The target is a MarR family transcriptional regulator from Actinomycetota. Its site for this helical, 69-residue minibinder combines helix, strand and loop, with both nonpolar and polar side chains on offer.

Target sequence: MAYRSDPAFLVLHALRLKGVAPAAALARVSGMSVGEVERLLDELARAGQVEHREGRPAGWTLSAVGAGAHAGLVADELGASAARTAVEEAHRRFLELNPELLGACTAWQLRELEGGRVLNDHADPGYDRIVVERLVAVHDLVVPVLEALGQELGRFCLYAARLQEALDRVVAGEGEWFTRALVDSYHTVWFELHQDLLETLALERGAESVTV

Starting binder: MVSPEEILQMFRDLERRAKELEKNGPSPEEIRQLRKQFEAIYDLAIINGLDFSLDFYLPEENFEAFFAD

A model of the two together, with the target as the first chain:
Amino acid sequence: MAYRSDPAFLVLHALRLKGVAPAAALARVSGMSVGEVERLLDELARAGQVEHREGRPAGWTLSAVGAGAHAGLVADELGASAARTAVEEAHRRFLELNPELLGACTAWQLRELEGGRVLNDHADPGYDRIVVERLVAVHDLVVPVLEALGQELGRFCLYAARLQEALDRVVAGEGEWFTRALVDSYHTVWFELHQDLLETLALERGAESVTV
Amino acid sequence: MVSPEEILQMFRDLERRAKELEKNGPSPEEIRQLRKQFEAIYDLAIINGLDFSLDFYLPEENFEAFFAD
């Protein structure tokens, strides 16, 4: 049975990963309804832990108080779940796959042609199909890792489905779902997963190569 | 791996090309291609871990005003 995270923690954690987000985006990444997320945001705001920003982008953010509370809560959850070994193994497997994922993402945007590197205009469907096949290969390797992790720590269970949705859209011809930063593209979800593993283990993104 | 210098040069080249097209009244297709190229370079920067202030490399006022509908 997977450990179930506290709903208020899930909202704080989603904001930690997104930075600034509307309630609908927090609902998508947490698996909760928009109504439940809105109720929790109101409670967290009354506790001084979240704030609504009116600028560009508009949305919810962690306050300084909320960021401090989040750090303690993630450590407490990791201890209570007894999932540290599972998260560490998932992180190790992720790091093994990450160079190929980023290579495929780079190849989606930048082609090596005679005369140098050029932006991919996606006019060559043969080239694009080969790059999508690289993405599929990484996907097939990461899904079992995420499913095994999600059986130990439940808040990780949505990543495989989110990655699958982005891949399905790419295969259907919606190419922005490969790397586009402003949607939940494959790369965007992959980046969030990486950050989630780091936050859970209290690691810094660049320092991983040093600690290995 | 794409260096920060290479990414920056791609943005500068795109900005130069956009200014040249603006002088000549760019077609709707030319505008769409510039927007697609901007998005591609932006995504490439993110893929390569270049978490710079986007205001420095991608002045929203300059490009968004040019490409706004």

The effect of each change is inferred from modelling, so all structures and outcomes here are computed, not measured. Each trial modifies the running best and is compared with it.

## Trial 1: positions 44, 46, 48

L44F, I46T and N48A together rank far worse. In the starting binder, L44 on helix 2 rests against target T106, Q109 and L110, while I46 and N48 only graze the site. The variant cannot be placed reliably. A phenylalanine ring may crowd the space leucine fills, though the other changes could share the blame.

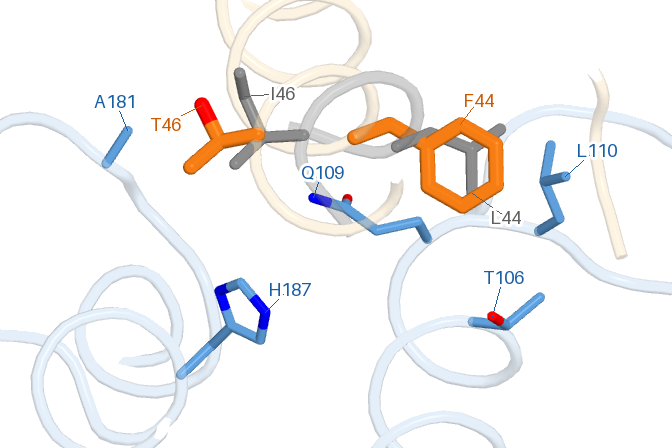
Binder changes L44F and I46T near target T106, Q109, L110, A181 and H187, with old side chains gray, new ones orange and target residues blue. Throughout, dashed lines are the polar contacts of just the one model drawn; a bond that most other predictions lack is treated as absent in the text.

## Trial 2: positions 43, 46, 47

D43N, I46Y and I47Q are strongly disfavored by the calculation. Binder D43 starts with a salt bridge to target R180 and a hydrogen bond to the A181 backbone; binder I47 lies against C105, T179 and H187. No dependable arrangement emerges, plausibly because a charge disappears just as a hydrophobic contact turns polar.

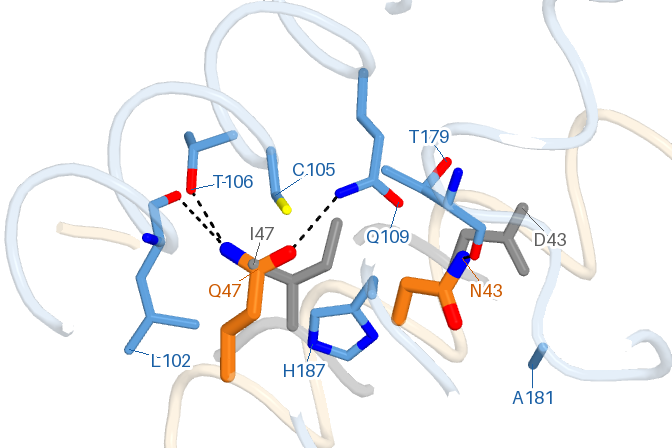
I47Q and D43N near target C105, T179, A181 and H187.

## Trial 3: positions 39, 43, 47

With E39D, D43F and I47V, the design ranks worse. The binder shifts: the shorter D39 no longer reaches target R180, and V47 retains only H187. F43 gives up aspartate's polar bonds and settles against C105, Q109, T179 and H187. This aromatic contact apparently does not repay the losses.

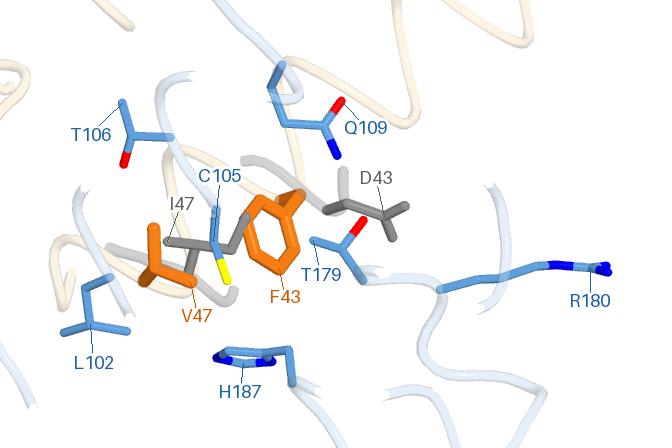
D43F and I47V near target C105, Q109, T179, R180 and H187.

## Trial 4: positions 39, 46, 47

The combination E39Q, I46L and I47A ranks far worse, and the binder's placement becomes uncertain. Glutamine removes a negative charge beside target R180, and alanine is probably too short to fill I47's space against C105, T179 and H187.

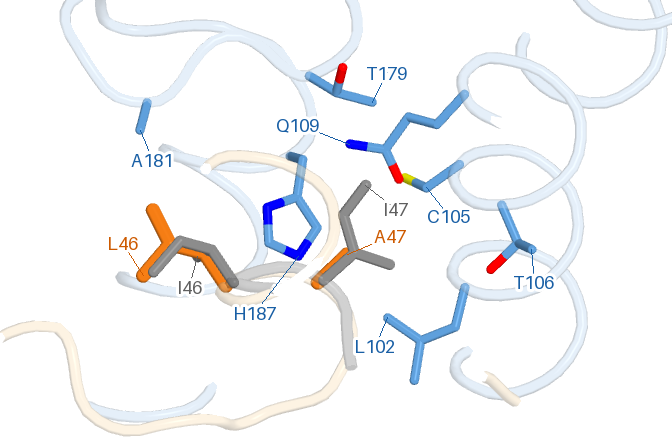
I47A and I46L near target C105, T179, A181 and H187.

## Trial 5: positions 7, 50, 58

I7L, L50I and L58D are favored by the calculation, and all three enter the running best. Position 7 is on binder helix 1 and the others are in loops. None touches the target consistently, before or after, so their contacts do not explain the gain.

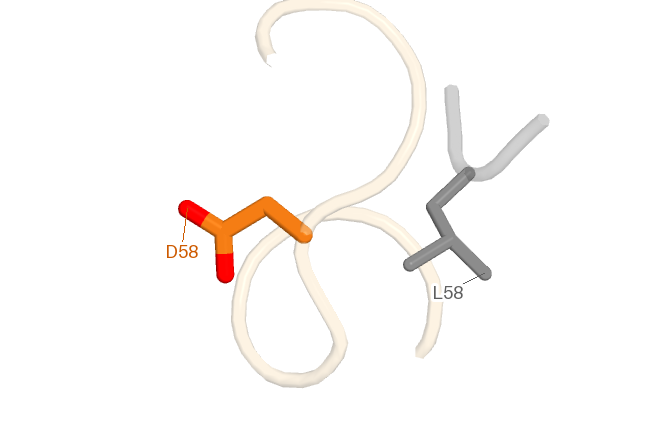
L58D, with the old binder overlaid on the new pose and no target residue near enough to draw.

## Trial 6: positions 1, 40, 42

M1Y, A40N and Y42I rank far worse. Binder M1 hydrogen-bonds through its backbone to target R117, A40 brushes Q109 and L119, and Y42 leans on A181. The variant has no trustworthy placement. Asparagine may be too large for position 40, but nothing isolates that effect.

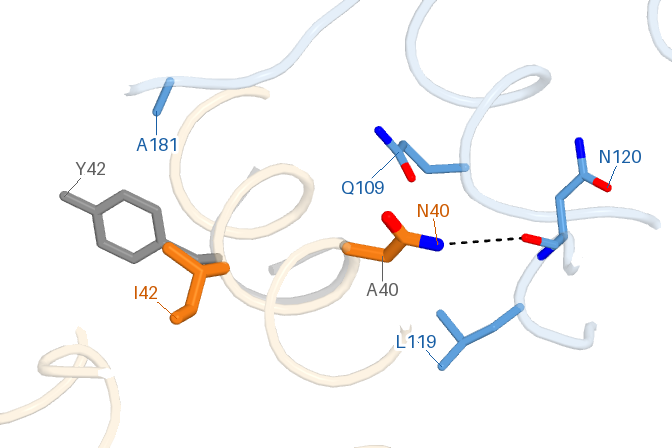
A40N and Y42I near target Q109, L119, N120 and A181.

## Trial 7: positions 6, 43, 47

The calculation strongly disfavors E6R, D43N and I47Y, leaving the complex uncertain. Binder E6 forms a salt bridge with target R117, which arginine would be expected to repel. Meanwhile, position 43 loses its charge near R180, and tyrosine may overfill the space beside C105, T179 and H187.

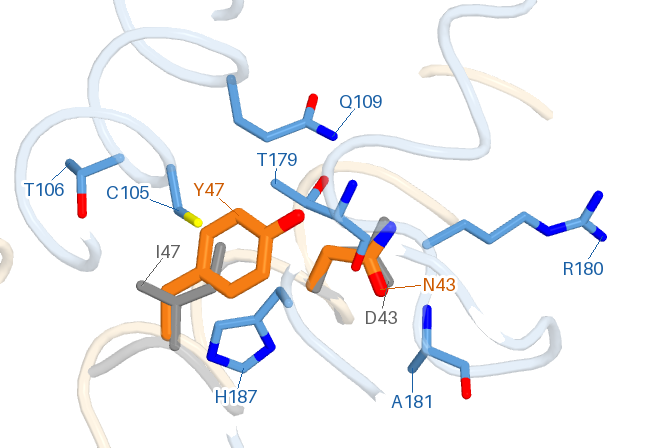
I47Y and D43N, overlaid on the earlier design's pose, near target C105, T179, R180 and H187.

## Trial 8: positions 43, 44, 48

D43Y, L44F and N48E rank far worse. Aromatic rings replace both the aspartate facing target R180 and the leucine facing T106, Q109 and L110, while a charge appears near T106. With no reliable model of the complex, crowding is only a reasonable guess.

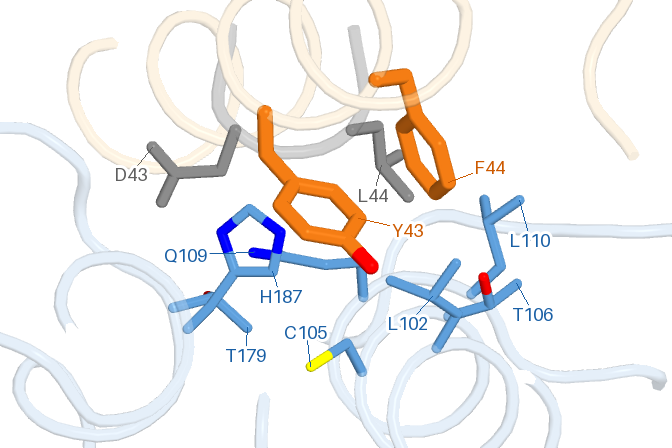
D43Y and L44F near target T106, Q109, L110 and T179.

## Trial 9: positions 39, 43, 47

E39S, D43N and I47L are heavily disfavored. Serine loses the salt bridge that binder E39 makes with target R180 in the running best. N43 hydrogen-bonds to T179 but leaves R180 and A181, and L47 keeps C105 and H187 but misses T179. Binder L44 also slips off T106, and a new salt bridge from binder E60 to R180 does not rescue the design. Even leucine, an isomer of isoleucine, may fit differently enough to matter.

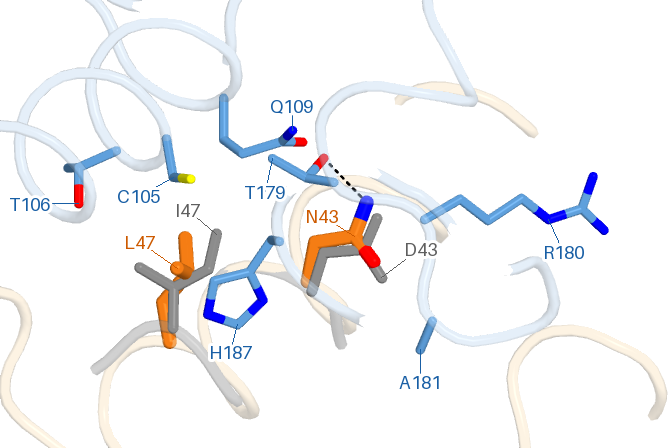
I47L and D43N near target C105, Q109, T179, R180 and H187.

## Trial 10: positions 9, 10, 42

Q9R, M10L and Y42D rank better and join the running best. R9 now skims target R117, L10 preserves methionine's contact with L110, and D42 lightly touches R180 where tyrosine met A181.

The neighbors change too. Binder A40 settles against target Q109, and D43 trades its hydrogen bond to the A181 backbone for bonds to Q109 and T179. Helix 2 may be better seated, although no single change can take the credit.

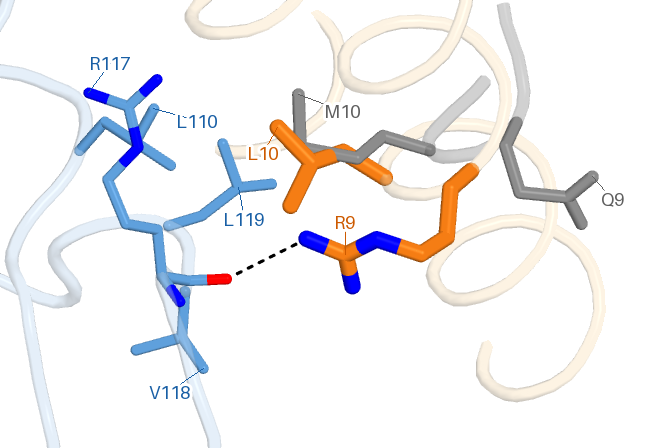
M10L and Q9R near target L110, R117, V118 and L119.

## Trial 11: positions 33, 41, 64

Q33K, I41V and E64D leave the ranking essentially unchanged and are not kept. Positions 33 and 64 stay clear of the target. V41 still meets target L119, now joined by binder L10 and L14, which may compensate for its smaller size.

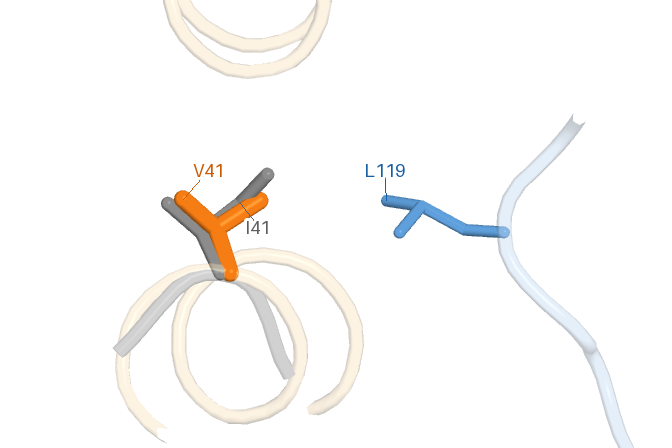
I41V beside target L119.

## Trial 12: positions 6, 9, 39

E6G, R9V and E39M rank worse. Glycine erases the salt bridge to target R117, and V9 loses arginine's slight touch there. M39 still lies along R180, with a backbone hydrogen bond, but cannot pair with its charge. Lost charge pairing is a plausible cause, as is glycine's tendency to loosen a helix.

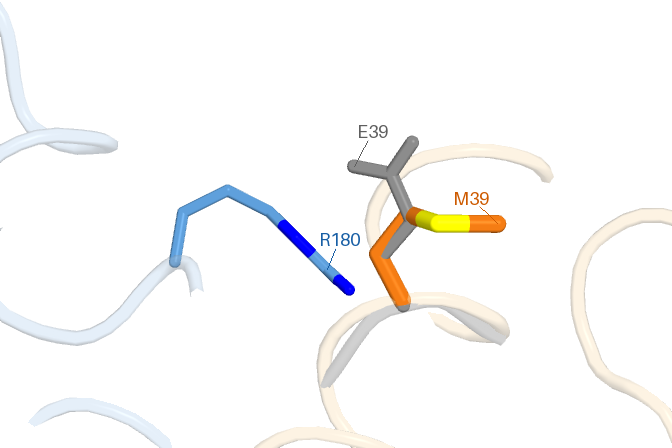
E39M beside target R180.

## Trial 13: positions 10, 39, 43

The calculation disfavors L10F, E39A and D43E. F10 spreads beyond target L110 to R117, V118 and L119, but A39 loses R180. E43 preserves the hydrogen bonds to Q109 and T179 without aspartate's salt bridge to R180. Keeping the charge evidently does not guarantee the same geometry, and broader contact does not guarantee a better design.

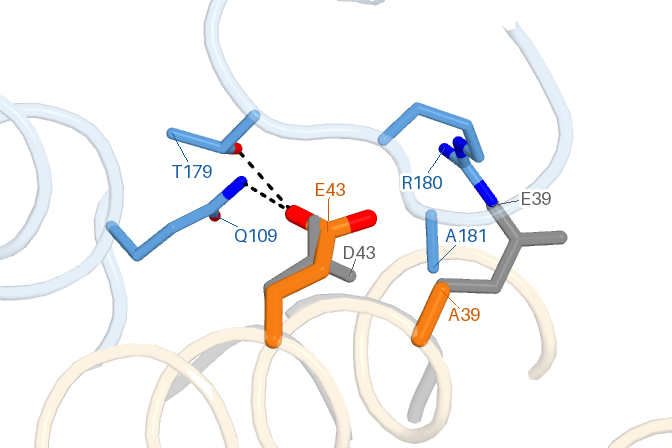
D43E and E39A near target Q109, T179, R180 and A181.

## Trial 14: positions 12, 37, 48

R12K, Q37K and N48H rank about level with the running best, which stays. Position 12 remains off the interface. K37 lies more fully against target L119 than glutamine does, and H48 turns a glancing contact with T106 into a hydrogen bond. These additions at the rim bring no evident net benefit.

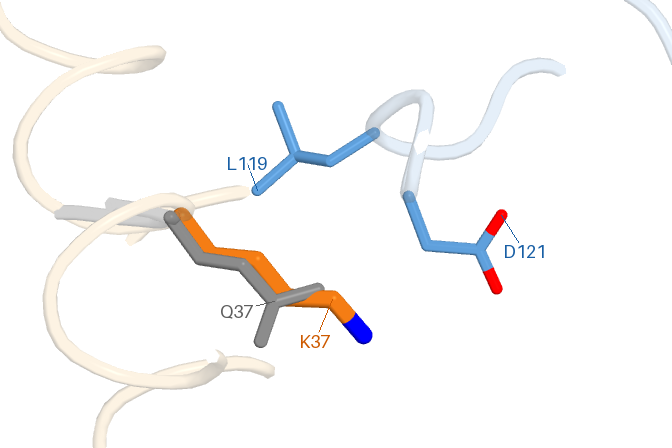
Q37K near target L119 and D121.

## Trial 15: positions 31, 37, 41

I31V, Q37K and I41V are neither favored nor disfavored, and are dropped. Position 31 stays away from the target, while binder K37, V41, L10 and L14 gather around target L119. The salt bridge from binder E39 to R180 disappears, suggesting that it is dispensable or offset here.

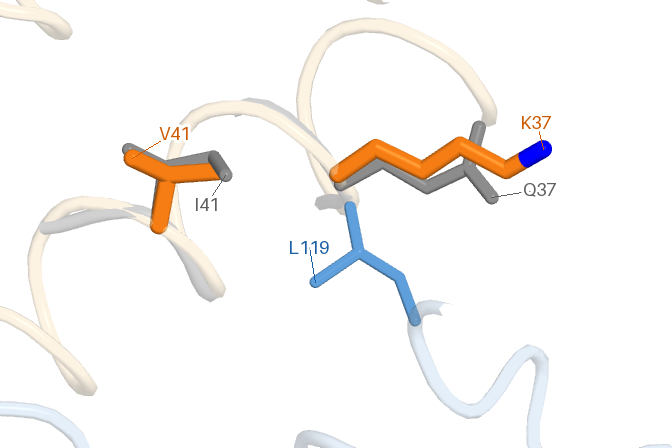
I41V and Q37K beside target L119.

## Trial 16: positions 39, 41, 47

With E39Y, I41M and I47T, the design ranks far worse. Y39 touches target R180 without a salt bridge, and M41 keeps L119. In the running best, I47 nestles among L102, C105, T179 and H187; threonine retains only H187 and hydrogen-bonds to Q109. Binder A40 leaves Q109, and D43 swaps its bonds to Q109 and T179 for backbone-mediated ones. A small polar residue at 47 may unsettle this whole stretch.

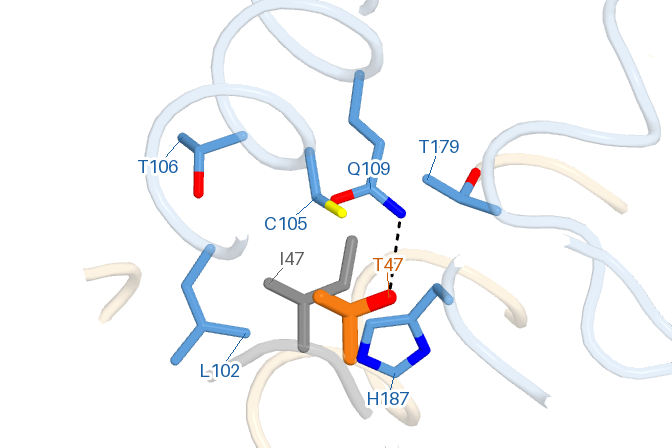
I47T near target L102, C105, Q109, T179 and H187.

## Trial 17: positions 14, 43, 47

L14R, D43S and I47V are strongly disfavored. R14 makes fuller contact with target L119, but S43 merely grazes Q109, T179 and R180, losing aspartate's polar bonds. V47 misses T179. Binder N48 gains a hydrogen bond to T106, while binder R35 comes near the like-charged R180. Shortening both central side chains probably accounts for much of the drop.

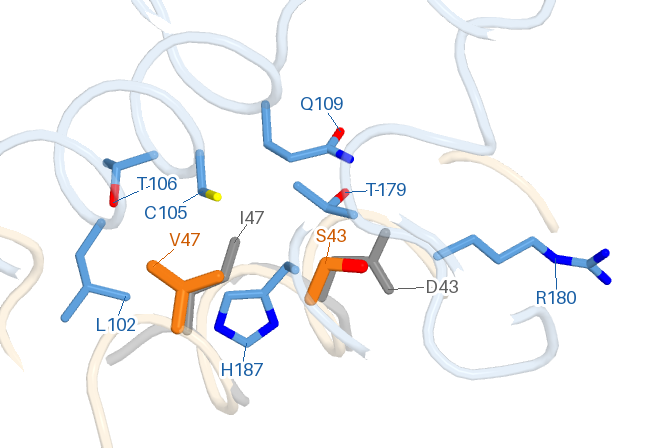
I47V and D43S near target L102, C105, Q109, T179, R180 and H187.

## Trial 18: positions 10, 39, 42

L10V, E39R and D42L make little difference to the ranking and are not adopted. V10 keeps target L110 and adds L119, and L42 rests on A181. R39 puts a positive charge beside R180, and D43 loses its salt bridge there but regains the A181 backbone. New contacts from binder V2 to L110 and L14 to L119 may help compensate. Pairing with R180 therefore seems negotiable.

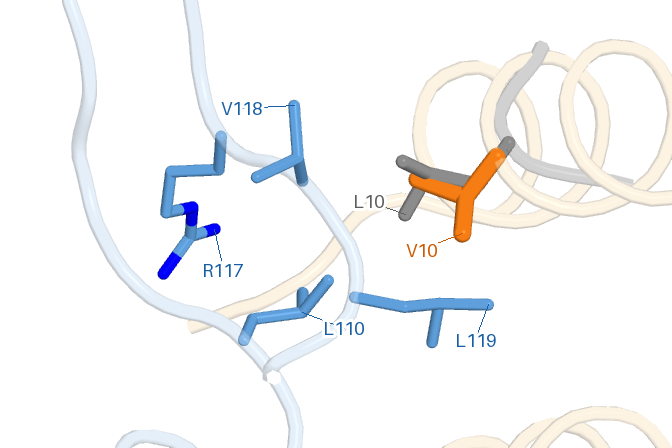
L10V near target L110, R117, V118 and L119.

## What the predictions favor

The overall best design comes from trial 10 and carries I7L, Q9R, M10L, Y42D, L50I and L58D. It ranks far better than the start, and its interface is predicted with confidence.

Final binder: MVSPEELLRLFRDLERRAKELEKNGPSPEEIRQLRKQFEAIDDLAIINGIDFSLDFYDPEENFEAFFAD

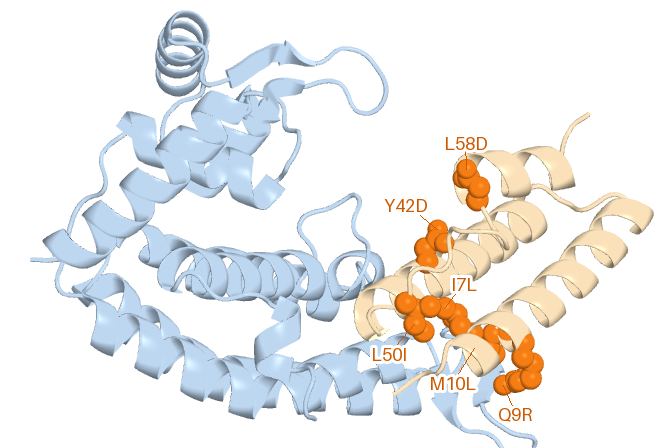
The final complex, with the target pale blue, the binder pale orange and side chains that differ from the start as orange spheres.

Binder helix 2 carries most of the modelled interface. The predictions favor isoleucine at 47, filling the space among target L102, C105, T179 and H187, and aspartate at 43, hydrogen-bonding to Q109 and T179 beside R180. Every variant altering either ranks worse, though always with other changes present. On thinner evidence, they favor leucine at 44 against T106, Q109 and L110, a small alanine at 40 against Q109, and glutamate at 6 opposite R117.

There is more latitude around target L110 and L119, where leucine or valine at binder position 10 and isoleucine or valine at 41 rank comparably. Glutamate at 39 complements R180, but its salt bridge can be lost without a net penalty. The calculations argue against rings at 43, 44 or 47, against removing the charge at 43, and against shrinking 47 or making it polar. Extra contacts at the rim do not appear to make up for disturbing this center.